The target is a tail assembly chaperone, a kind of protein that helps build the tails of bacterial viruses; the sequence shown may be only one domain of it. The binder is a nanobody, a single antibody domain that grips mainly through three loops, CDR1, CDR2 and CDR3. Both chains are numbered sequentially.

Target sequence: MANTNRRGANTTPEDDAASTTDEPDLDKATVELKWAGLTFTIPKRRGRWPVSALRDFARGRNYEAVVTLIGGEKPWQKLAEKCPTGDAFDEFLDYVRGVIEKECVL

Starting binder sequence: QVQLVEYGGGSVQAGGYLRLSCVASGSVALVDEMGWYRQAPGKERELVASITDGGITNYADSVKGRFTISRDNAKNTVYLQMNSLKPEDTAVYYCAAIVLFDADKIYWGQGTQVTVSS

Folding the sequences together gives this model.
């Protein structure tokens, strides 16, 4: 797996202690979606998204895919209370796409 | 938005080989399927090979057994290994990508010329 570069330039005994690191686990990293006072989390790496969401994306079912990605029916019900129209939900989808573009990885 | 840059085109003799690569940049997490198309003079652009994010491939009948598509998601790169090249393979080869949220939109590279001499 990926190795962290050591800071071998330090010459004191605490160099060994300071060289102890844990790399962030990209497989467990998440991204926050903040919309209309609500917060949702999704995996940062696309490979950790639910397979049903990926299948729905491949079928062009963006609504269903995004609902699954944010956690399913319960998070969706909270969102629907804040965004009761199709236009409002389309704005949410555009927001999600933008966050994915900027912050998620393959 | 996704940008695609092709590398590896050129001229070879019939029976030879070439390897094309295409590097994607920009919104790479949204890239779903990548592939190669080609267009010979006076002909329509045609699919050569495609590969999904999960590694499922598709090939035109005319290249099966000779061409191999592969993908390195860590490098956002798709490759086309072209073996046993024929003069009929002469064309401009274009990298293409389809993205999530808009499967009707195909992103294209600028193309790279492949010329196979008899």
């Amino acid at each position: 797996m990926a190795n962290t570069n050591r800071r071998g330039a330090n010459t004191t005994p605490e160099d060994d202690a300071a060289s102890t690191t844990d790399e962030p686990d990209l497989d467990k990293a998440t991204v926050e979606l903040k919309w209309a006072g609500l917060t949702f989390t999704i995996p940062k790496r696309r490979g950790r998204w639910p397979v049903s969401a990926l299948r729905d994306f491949a079928r062009g079912r963006n609504y269903e895919a995004v609902v699954t990605l944010i956690g399913g029916e319960k998070p969706w019900q909270k969102l629907a209370e804040k965004c009761p129209t199709g236009d409002a939900f389309d704005e949410f989808l555009d927001y999600v796409r933008g966050v994915i573009e900027k912050e998620c990885v393959l | 938005q996704v940008q695609l840059v092709e590398y590896g085109g050129g001229s070879v003799q019939a029976g030879g080989y070439l390897r094309l690569s295409c590097v994607a940049s920009g919104s790479v997490a949204l890239v779903d399927e990548m592939g190669w198309y080609r267009q010979a003079p006076g002909k329509e652009r045609e699919l050569v090979a495609s590969i999904t994010d999960g590694g499922i491939t598709n090939y035109a009948d005319s290249v099966k057994g000779r061409f191999t598509i592969s993908r390195d998601n860590a490098k956002n790169t798709v490759y086309l290994q072209m073996n046993s090249l024929k003069p009929e393979d002469t064309a401009v080869y274009y990298c293409a990508a389809i993205v999530l949220f808009d499967a009707d939109k195909i992103y294209w590279g600028q193309g790279t010329q492949v010329t196979v001499s008899s």

The site on the target is largely greasy. Leu54, Phe57, Val66 and Ile100 lie on helices, with Trp49 and Leu106 on nearby loops. Charge surrounds them: Arg46 and Arg97 are positive, Glu101 negative. In the starting binder, Phe101 of CDR3 packs among Phe57, Val66, Arg97 and Ile100 of the target, while CDR1 lies along Ile100, Glu101 and the end of the chain.

Structures and outcomes alike are computed here, so no effect on binding should be read as an experimental finding. Each mutant is compared with the template, the best design so far.

## A29W

The first swap is in CDR1 of the starting binder, where Ala29 packs against the target's Cys104 and Val105. A29W is worth a look, because it is predicted to impair binding severely. The template stays as it is. The model finds no reliable placement for Trp29, so its new contacts cannot be read. A likely reason is size: a large aromatic ring replaces a very small side chain.

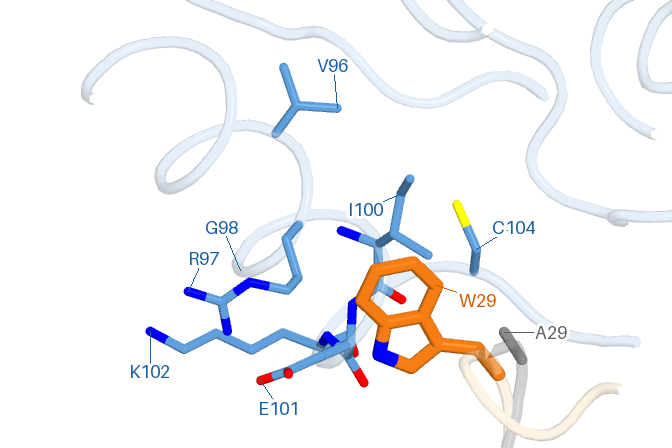
A29W in CDR1, with the old side chain in gray, the new one in orange and target residues in blue, among them Ile100, Glu101 and Cys104. In every panel, a dashed line is a polar contact in that particular model; the text follows the consensus of the predictions, so the two can differ.

## V31I, D53M and L100I

This mutant combines three swaps. Val31 makes a backbone hydrogen bond to the target's Arg46, Asp53 in CDR2 forms a salt bridge with the same arginine, and Leu100 in CDR3 packs on Arg46 and Phe57. Computed against the template, the trio comes out positive for binding, and it becomes the new template. Ile31 keeps the backbone bond, Met53 gives up the salt bridge to pack on Leu106, and Ile100 adds Trp49 to its contacts. More greasy contact probably helps, though the three swaps cannot be separated here.

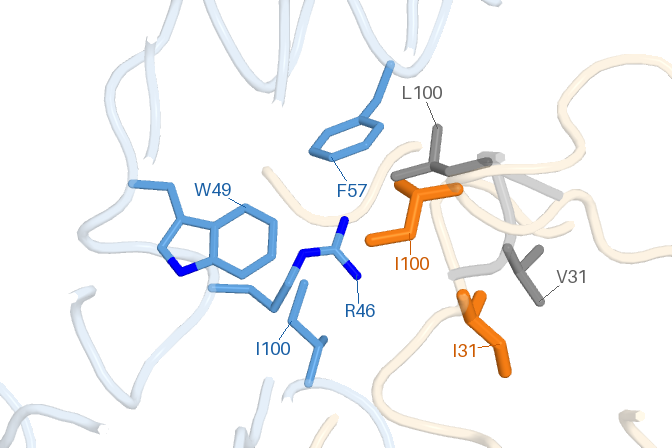
V31I and L100I beside the target's Arg46, Trp49, Phe57 and Ile100.

## D32N and G54A

Asp32 in CDR1 forms a salt bridge with the target's Arg46; Gly54 in CDR2 has no steady contact. D32N with G54A in the binder is expected to raise affinity for the target, and the pair is carried forward. Asn32 hydrogen-bonds through its side chain to Arg46 and to the backbone of Leu54, while Ala54 lightly brushes Val51 and Leu54. The neutral amide may suit this spot because it can bond to both partners, but Ala54 could also contribute.

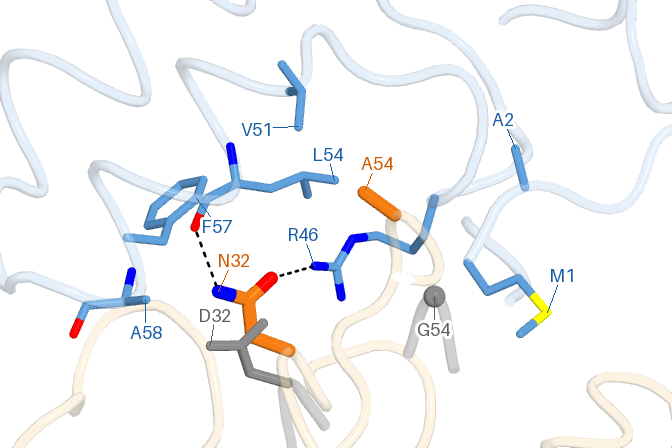
D32N and G54A, with the target's Arg46, Val51, Leu54 and Phe57 among the residues drawn.

## N32D, I100L and A103D

Two of these swaps restore starting residues. Asn32 holds Arg46 and the backbone of Leu54; the binder's Ile100 packs on the target's Arg46, Trp49, Phe57 and Ile100; Ala103 in CDR3 lightly touches Phe57, Ala58 and Gly60. The combination is likely a serious setback, by prediction, and the template stands. With no reliable placement for the mutant, the contacts cannot say which swap matters most. A new negative charge beside greasy Phe57 may be part of the cost.

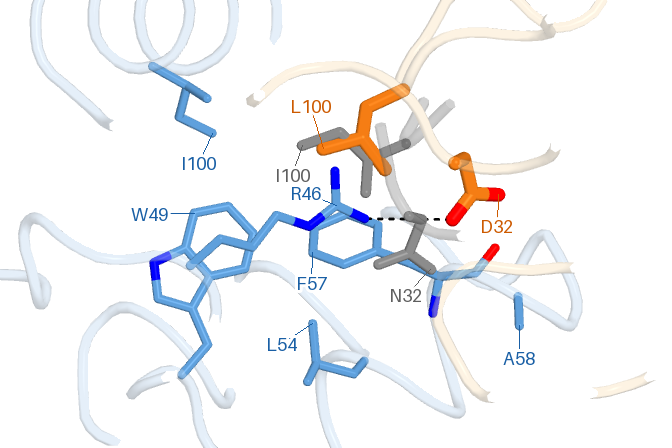
N32D and I100L near the target's Arg46, Trp49, Leu54, Phe57, Ala58 and Ile100.

## N32E, M53D and G55P

Asn32 makes its two side-chain hydrogen bonds, Met53 packs on the target's Arg46 and Leu106, and Gly55 has no steady contact. Predicted binding of this binder to the target, given all three swaps, drops, and the template is kept. Glu32 rests on Ala58 instead, Asp53 regains a salt bridge with Arg46, and Pro55 still touches nothing steadily. Ala29 also loses its contact with Glu101. The missing hydrogen bonds may contribute, but the swaps came together.

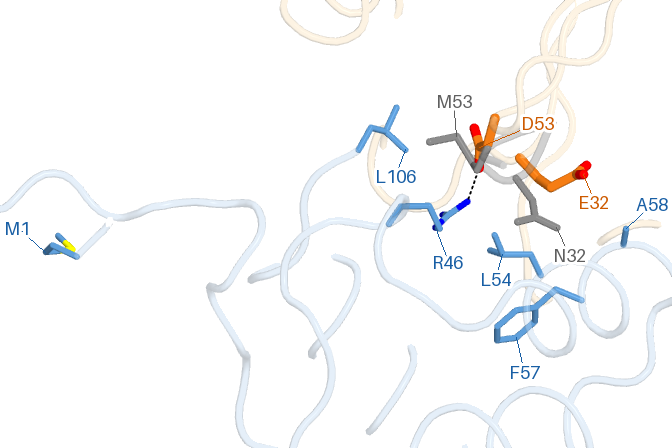
N32E and M53D, with the target's Arg46, Leu54, Ala58 and Leu106 among the residues drawn.

## L30I and N32F

Leu30 packs on the target's Arg97, Ile100 and Glu101, and Asn32 bonds to Arg46 and the backbone of Leu54. With L30I and N32F, the binder may well bind the target far less avidly, on this prediction, so the template is unchanged. Ile30 keeps only Glu101, and Phe32 packs on Ala58. Ser27 loses a hydrogen bond to Glu101 and Asn73 leaves Leu106, while Val28 gains Leu106 and Ala29 gains Val105. Phenylalanine's side chain cannot replace the lost hydrogen bonds, a plausible part of the cost.

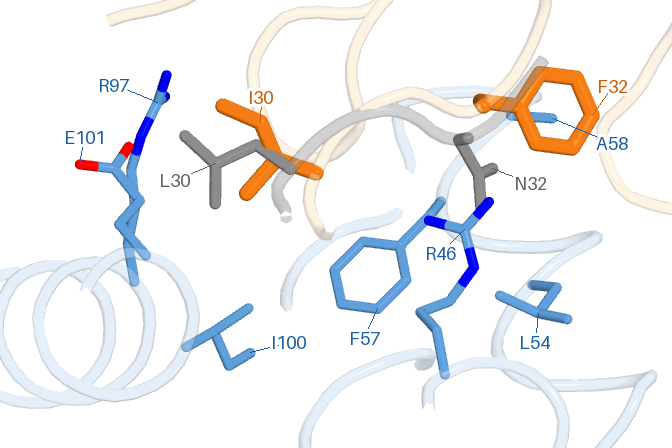
L30I and N32F, with the target's Arg46, Ala58, Arg97, Ile100 and Glu101 among the residues drawn.

## M53D

Here the CDR2 swap stands alone. Met53 packs on the target's Arg46 and Leu106. M53D is worth a look, because it is predicted to impair binding, and the template holds. Asp53 still touches Arg46 and forms a salt bridge with it, but the contact with Leu106 is gone. The likely lesson is that the salt bridge does not repay the lost greasy contact.

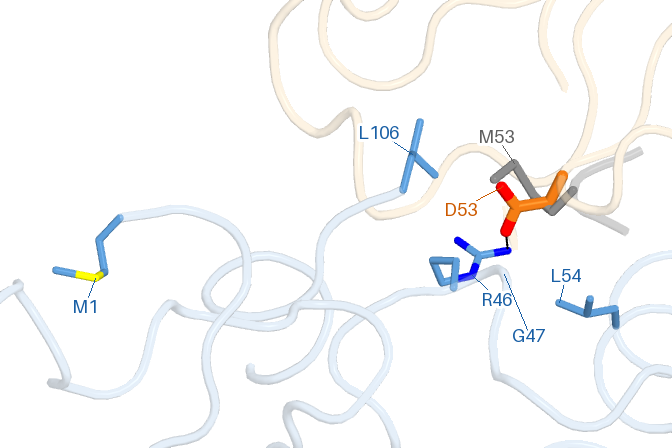
M53D beside the target's Arg46, Gly47, Leu54 and Leu106.

## M34T

Met34 belongs to CDR1 but has no steady contact with the target. Computed M34T against the template is positive for binding, and Thr34 joins the template. The new residue does not touch the target steadily either; the one recorded gain is that Met53 now also packs on Leu54. The contacts explain little of this, so any benefit is probably indirect, perhaps through the smaller side chain's effect on the loop.

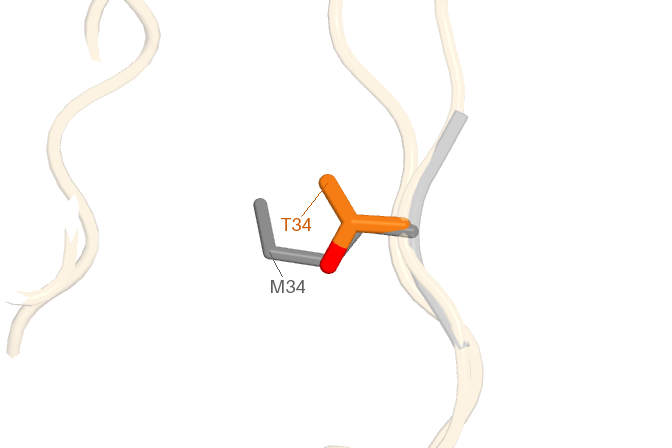
M34T in CDR1, with no target residue close enough to be drawn.

## I56V and A103L

Ile56 in CDR2 has no steady contact, and Ala103 lightly touches the target's Phe57, Ala58 and Gly60. I56V with A103L in the binder is expected to lower affinity for the target sharply, and the template remains. Val56 still touches nothing steadily. Leu103 adds only a light touch on Arg59, yet the binder shifts and Asn32 loses both hydrogen bonds. Leucine's extra bulk may be what displaces it.

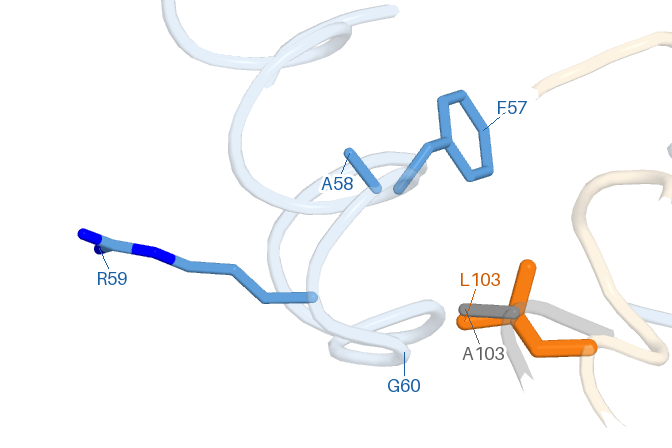
A103L beside the target's Phe57, Ala58, Arg59 and Gly60.

## A29G and L30I

Ala29 makes a backbone hydrogen bond to the target's Arg46 and packs on Cys104; Leu30 packs on Arg97, Ile100 and Glu101. The pair is likely a large setback, by prediction, so neither swap is kept. Gly29 retains the backbone bond but loses Cys104, and Ile30 loses Arg97. Ser27's hydrogen bond to Glu101 also disappears. Glycine has no side chain to pack with, which may account for some of the loss.

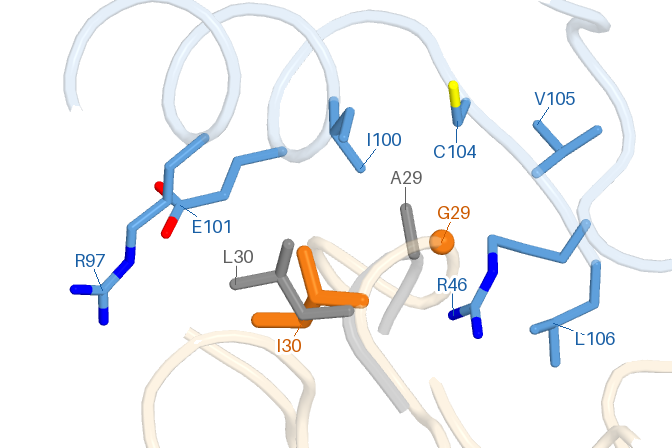
A29G and L30I, with the target's Arg46, Arg97, Ile100, Glu101 and Cys104 among the residues drawn.

## V99R

Val99 in CDR3 has no steady contact with the target. Predicted binding of this binder to the target, given V99R, drops steeply, and the template stays. Arg99 does form a salt bridge with Glu101, but Ile100 of the binder lets go of Arg46, Met53 loses Leu54, and Asn32 moves its backbone partner from Leu54 to Phe57. A long, charged side chain in place of a small greasy one may disturb the neighbouring contacts.

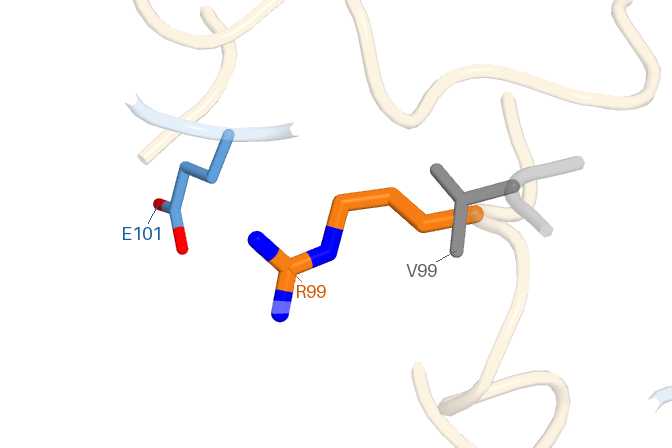
V99R beside the target's Glu101.

## V28A, N32S and F101H

Val28 lightly touches the target's Leu106, and Asn32 makes its two hydrogen bonds. Phe101 packs on Phe57, Asn62, Val66, Arg97 and Ile100, with a backbone hydrogen bond to Asn62. With these three swaps, the binder may well bind the target far less avidly, the model predicts, and the template is retained. No reliable placement emerges, so blame cannot be assigned. Histidine is more polar than phenylalanine, a probable handicap in so greasy a setting.

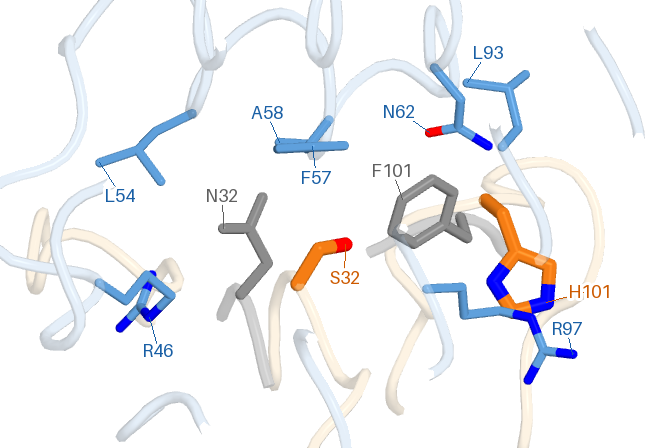
N32S and F101H, with the target's Arg46, Phe57, Asn62, Leu93 and Arg97 among the residues drawn.

## V99R and A103L

Val99 has no steady contact, and Ala103 lightly touches Phe57, Ala58 and Gly60. This pair is worth a look, because it is predicted to impair binding severely; the template is untouched. Arg99 pairs with Glu101 but also sits close to Arg97, a like charge. Leu103 has no steady contact, the binder shifts, and Asn32 loses both hydrogen bonds. Repulsion between the arginines may add to the cost.

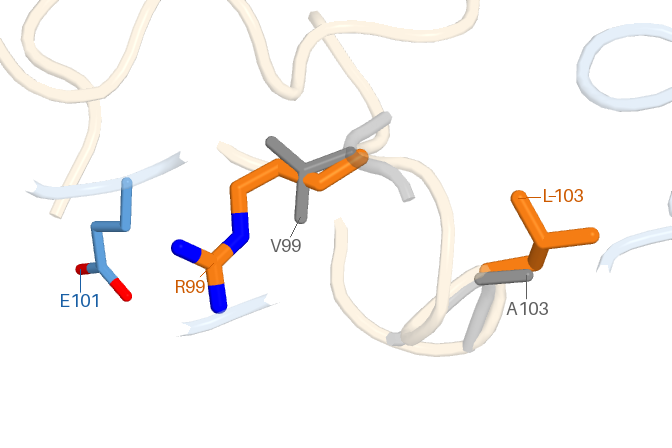
V99R and A103L, with the old binder laid onto the new pose and the target's Glu101 drawn.

## N32A and A103L

Asn32 bonds to Arg46 and the backbone of Leu54, and Ala103 makes its light contacts. Computed against the template, the pair is negative for binding, and the template carries on. Ala32 merely grazes Ala58, and Leu103 lightly touches Phe57, Ala58, Arg59 and Gly60. The binder shifts: Met53 trades Leu106 for Phe57, and Ile100 loses Arg46 and Trp49. Alanine's side chain cannot form the lost hydrogen bonds, though Leu103 may matter as much.

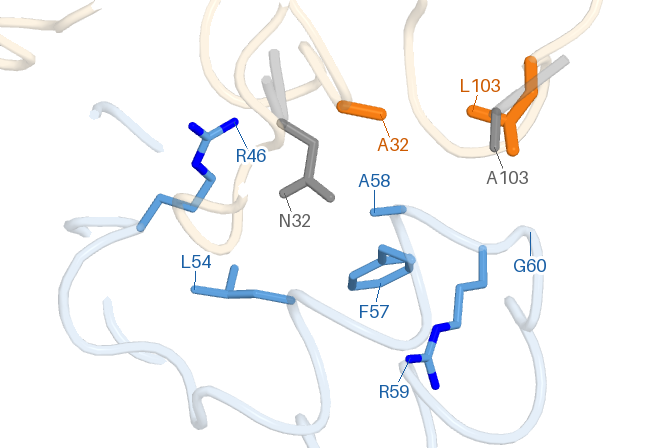
N32A and A103L near the target's Arg46, Leu54, Phe57, Ala58, Arg59 and Gly60.

## A103L

Now the CDR3 swap is made alone, replacing Ala103 and its light touch on Phe57, Ala58 and Gly60. A103L in the binder is expected to lower affinity for the target sharply, and the template keeps Ala103. Leu103 adds a faint contact with Arg59, but Asn32 loses both hydrogen bonds and Met53 loses Leu106. The larger side chain probably crowds a spot that suits a small one.

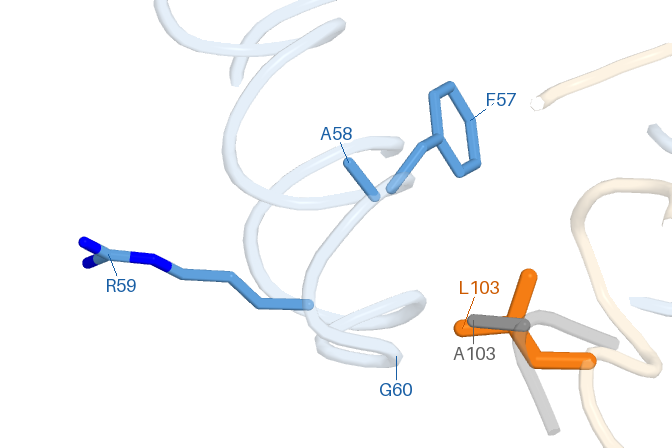
A103L on its own, beside the target's Phe57, Ala58, Arg59 and Gly60.

## I56V

Ile56 has no steady contact with the target. I56V is likely a wash, by prediction, and the template is left as it was. Val56 has no steady contact either, and the two side chains are similar in size and greasiness, which fits the flat result.

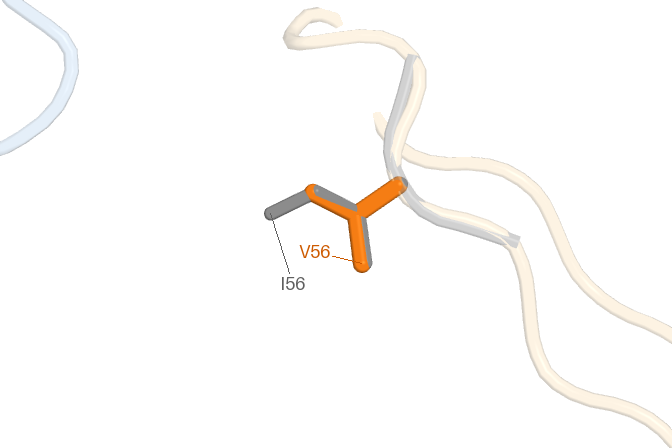
I56V in CDR2, with no target residue close enough to be drawn.

## I56V, I98T and A103L

Ile56 and Ile98 have no steady contact with the target; Ala103 makes its usual light ones. Predicted binding of this binder to the target, given the three swaps, drops, and the template survives. Val56 and Thr98 touch nothing steadily, Leu103 lightly meets Phe57, Ala58, Arg59 and Gly60, and the binder shifts, costing Asn32 both hydrogen bonds. Leucine's bulk is again a likely cause. The drop is smaller than for A103L alone, which the contacts do not explain.

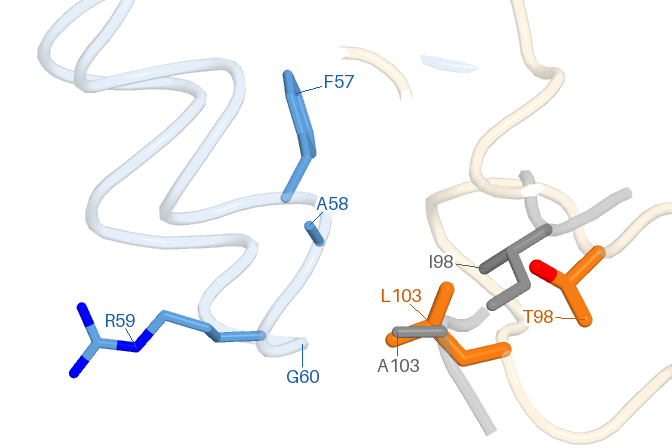
I98T and A103L, with the target's Phe57, Ala58, Arg59 and Gly60.

## The best design and its lessons

The overall best is the template after M34T. It carries V31I, D32N, M34T, D53M, G54A and L100I, and is predicted to bind far better than the starting binder.

Final binder sequence: QVQLVEYGGGSVQAGGYLRLSCVASGSVALINETGWYRQAPGKERELVASITMAGITNYADSVKGRFTISRDNAKNTVYLQMNSLKPEDTAVYYCAAIVIFDADKIYWGQGTQVTVSS

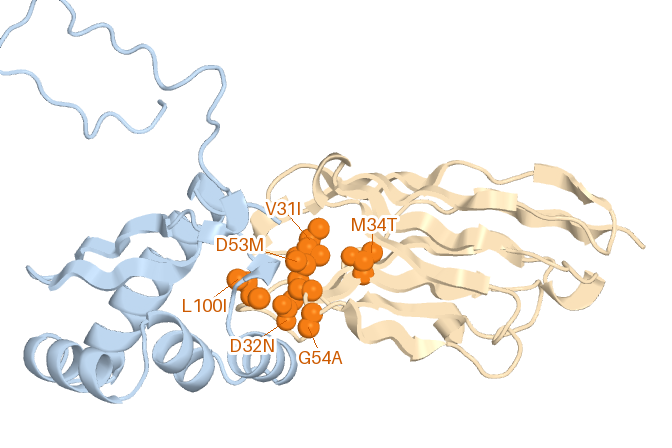
The whole final complex, with the target in pale blue, the binder in pale orange and the side chains that differ from the start as orange spheres.

The predictions favor a binder that fills the greasy site and meets its polar edge with neutral hydrogen-bonding groups. In CDR3, Phe101 is the broadest contact, reaching Phe57, Val66 and Ile100; an aromatic side chain fits there, although its only replacement, histidine, was tried in company. Ile100 beside it adds Trp49. Position 103 wants something small, since leucine alone is costly, and position 99 does not welcome arginine, even with Glu101 to pair with.

In CDR2, position 53 wants a greasy side chain that reaches Leu106: aspartate alone does worse despite its salt bridge with Arg46. In CDR1, Asn32 is the favored polar contact, bonding to Arg46 and the backbone of Leu54. Every replacement tried in its place came with other swaps and did worse, so its own share is uncertain. Position 29 favors alanine over tryptophan, and perhaps over glycine. Leu30 seems better kept than changed to isoleucine, though that swap never stood alone.

Away from direct contact, Thr34 is favored for reasons the contacts do not show, and position 56 accepts isoleucine or valine equally. The main things to avoid are added bulk at tight positions and a charge bought at the expense of greasy contact.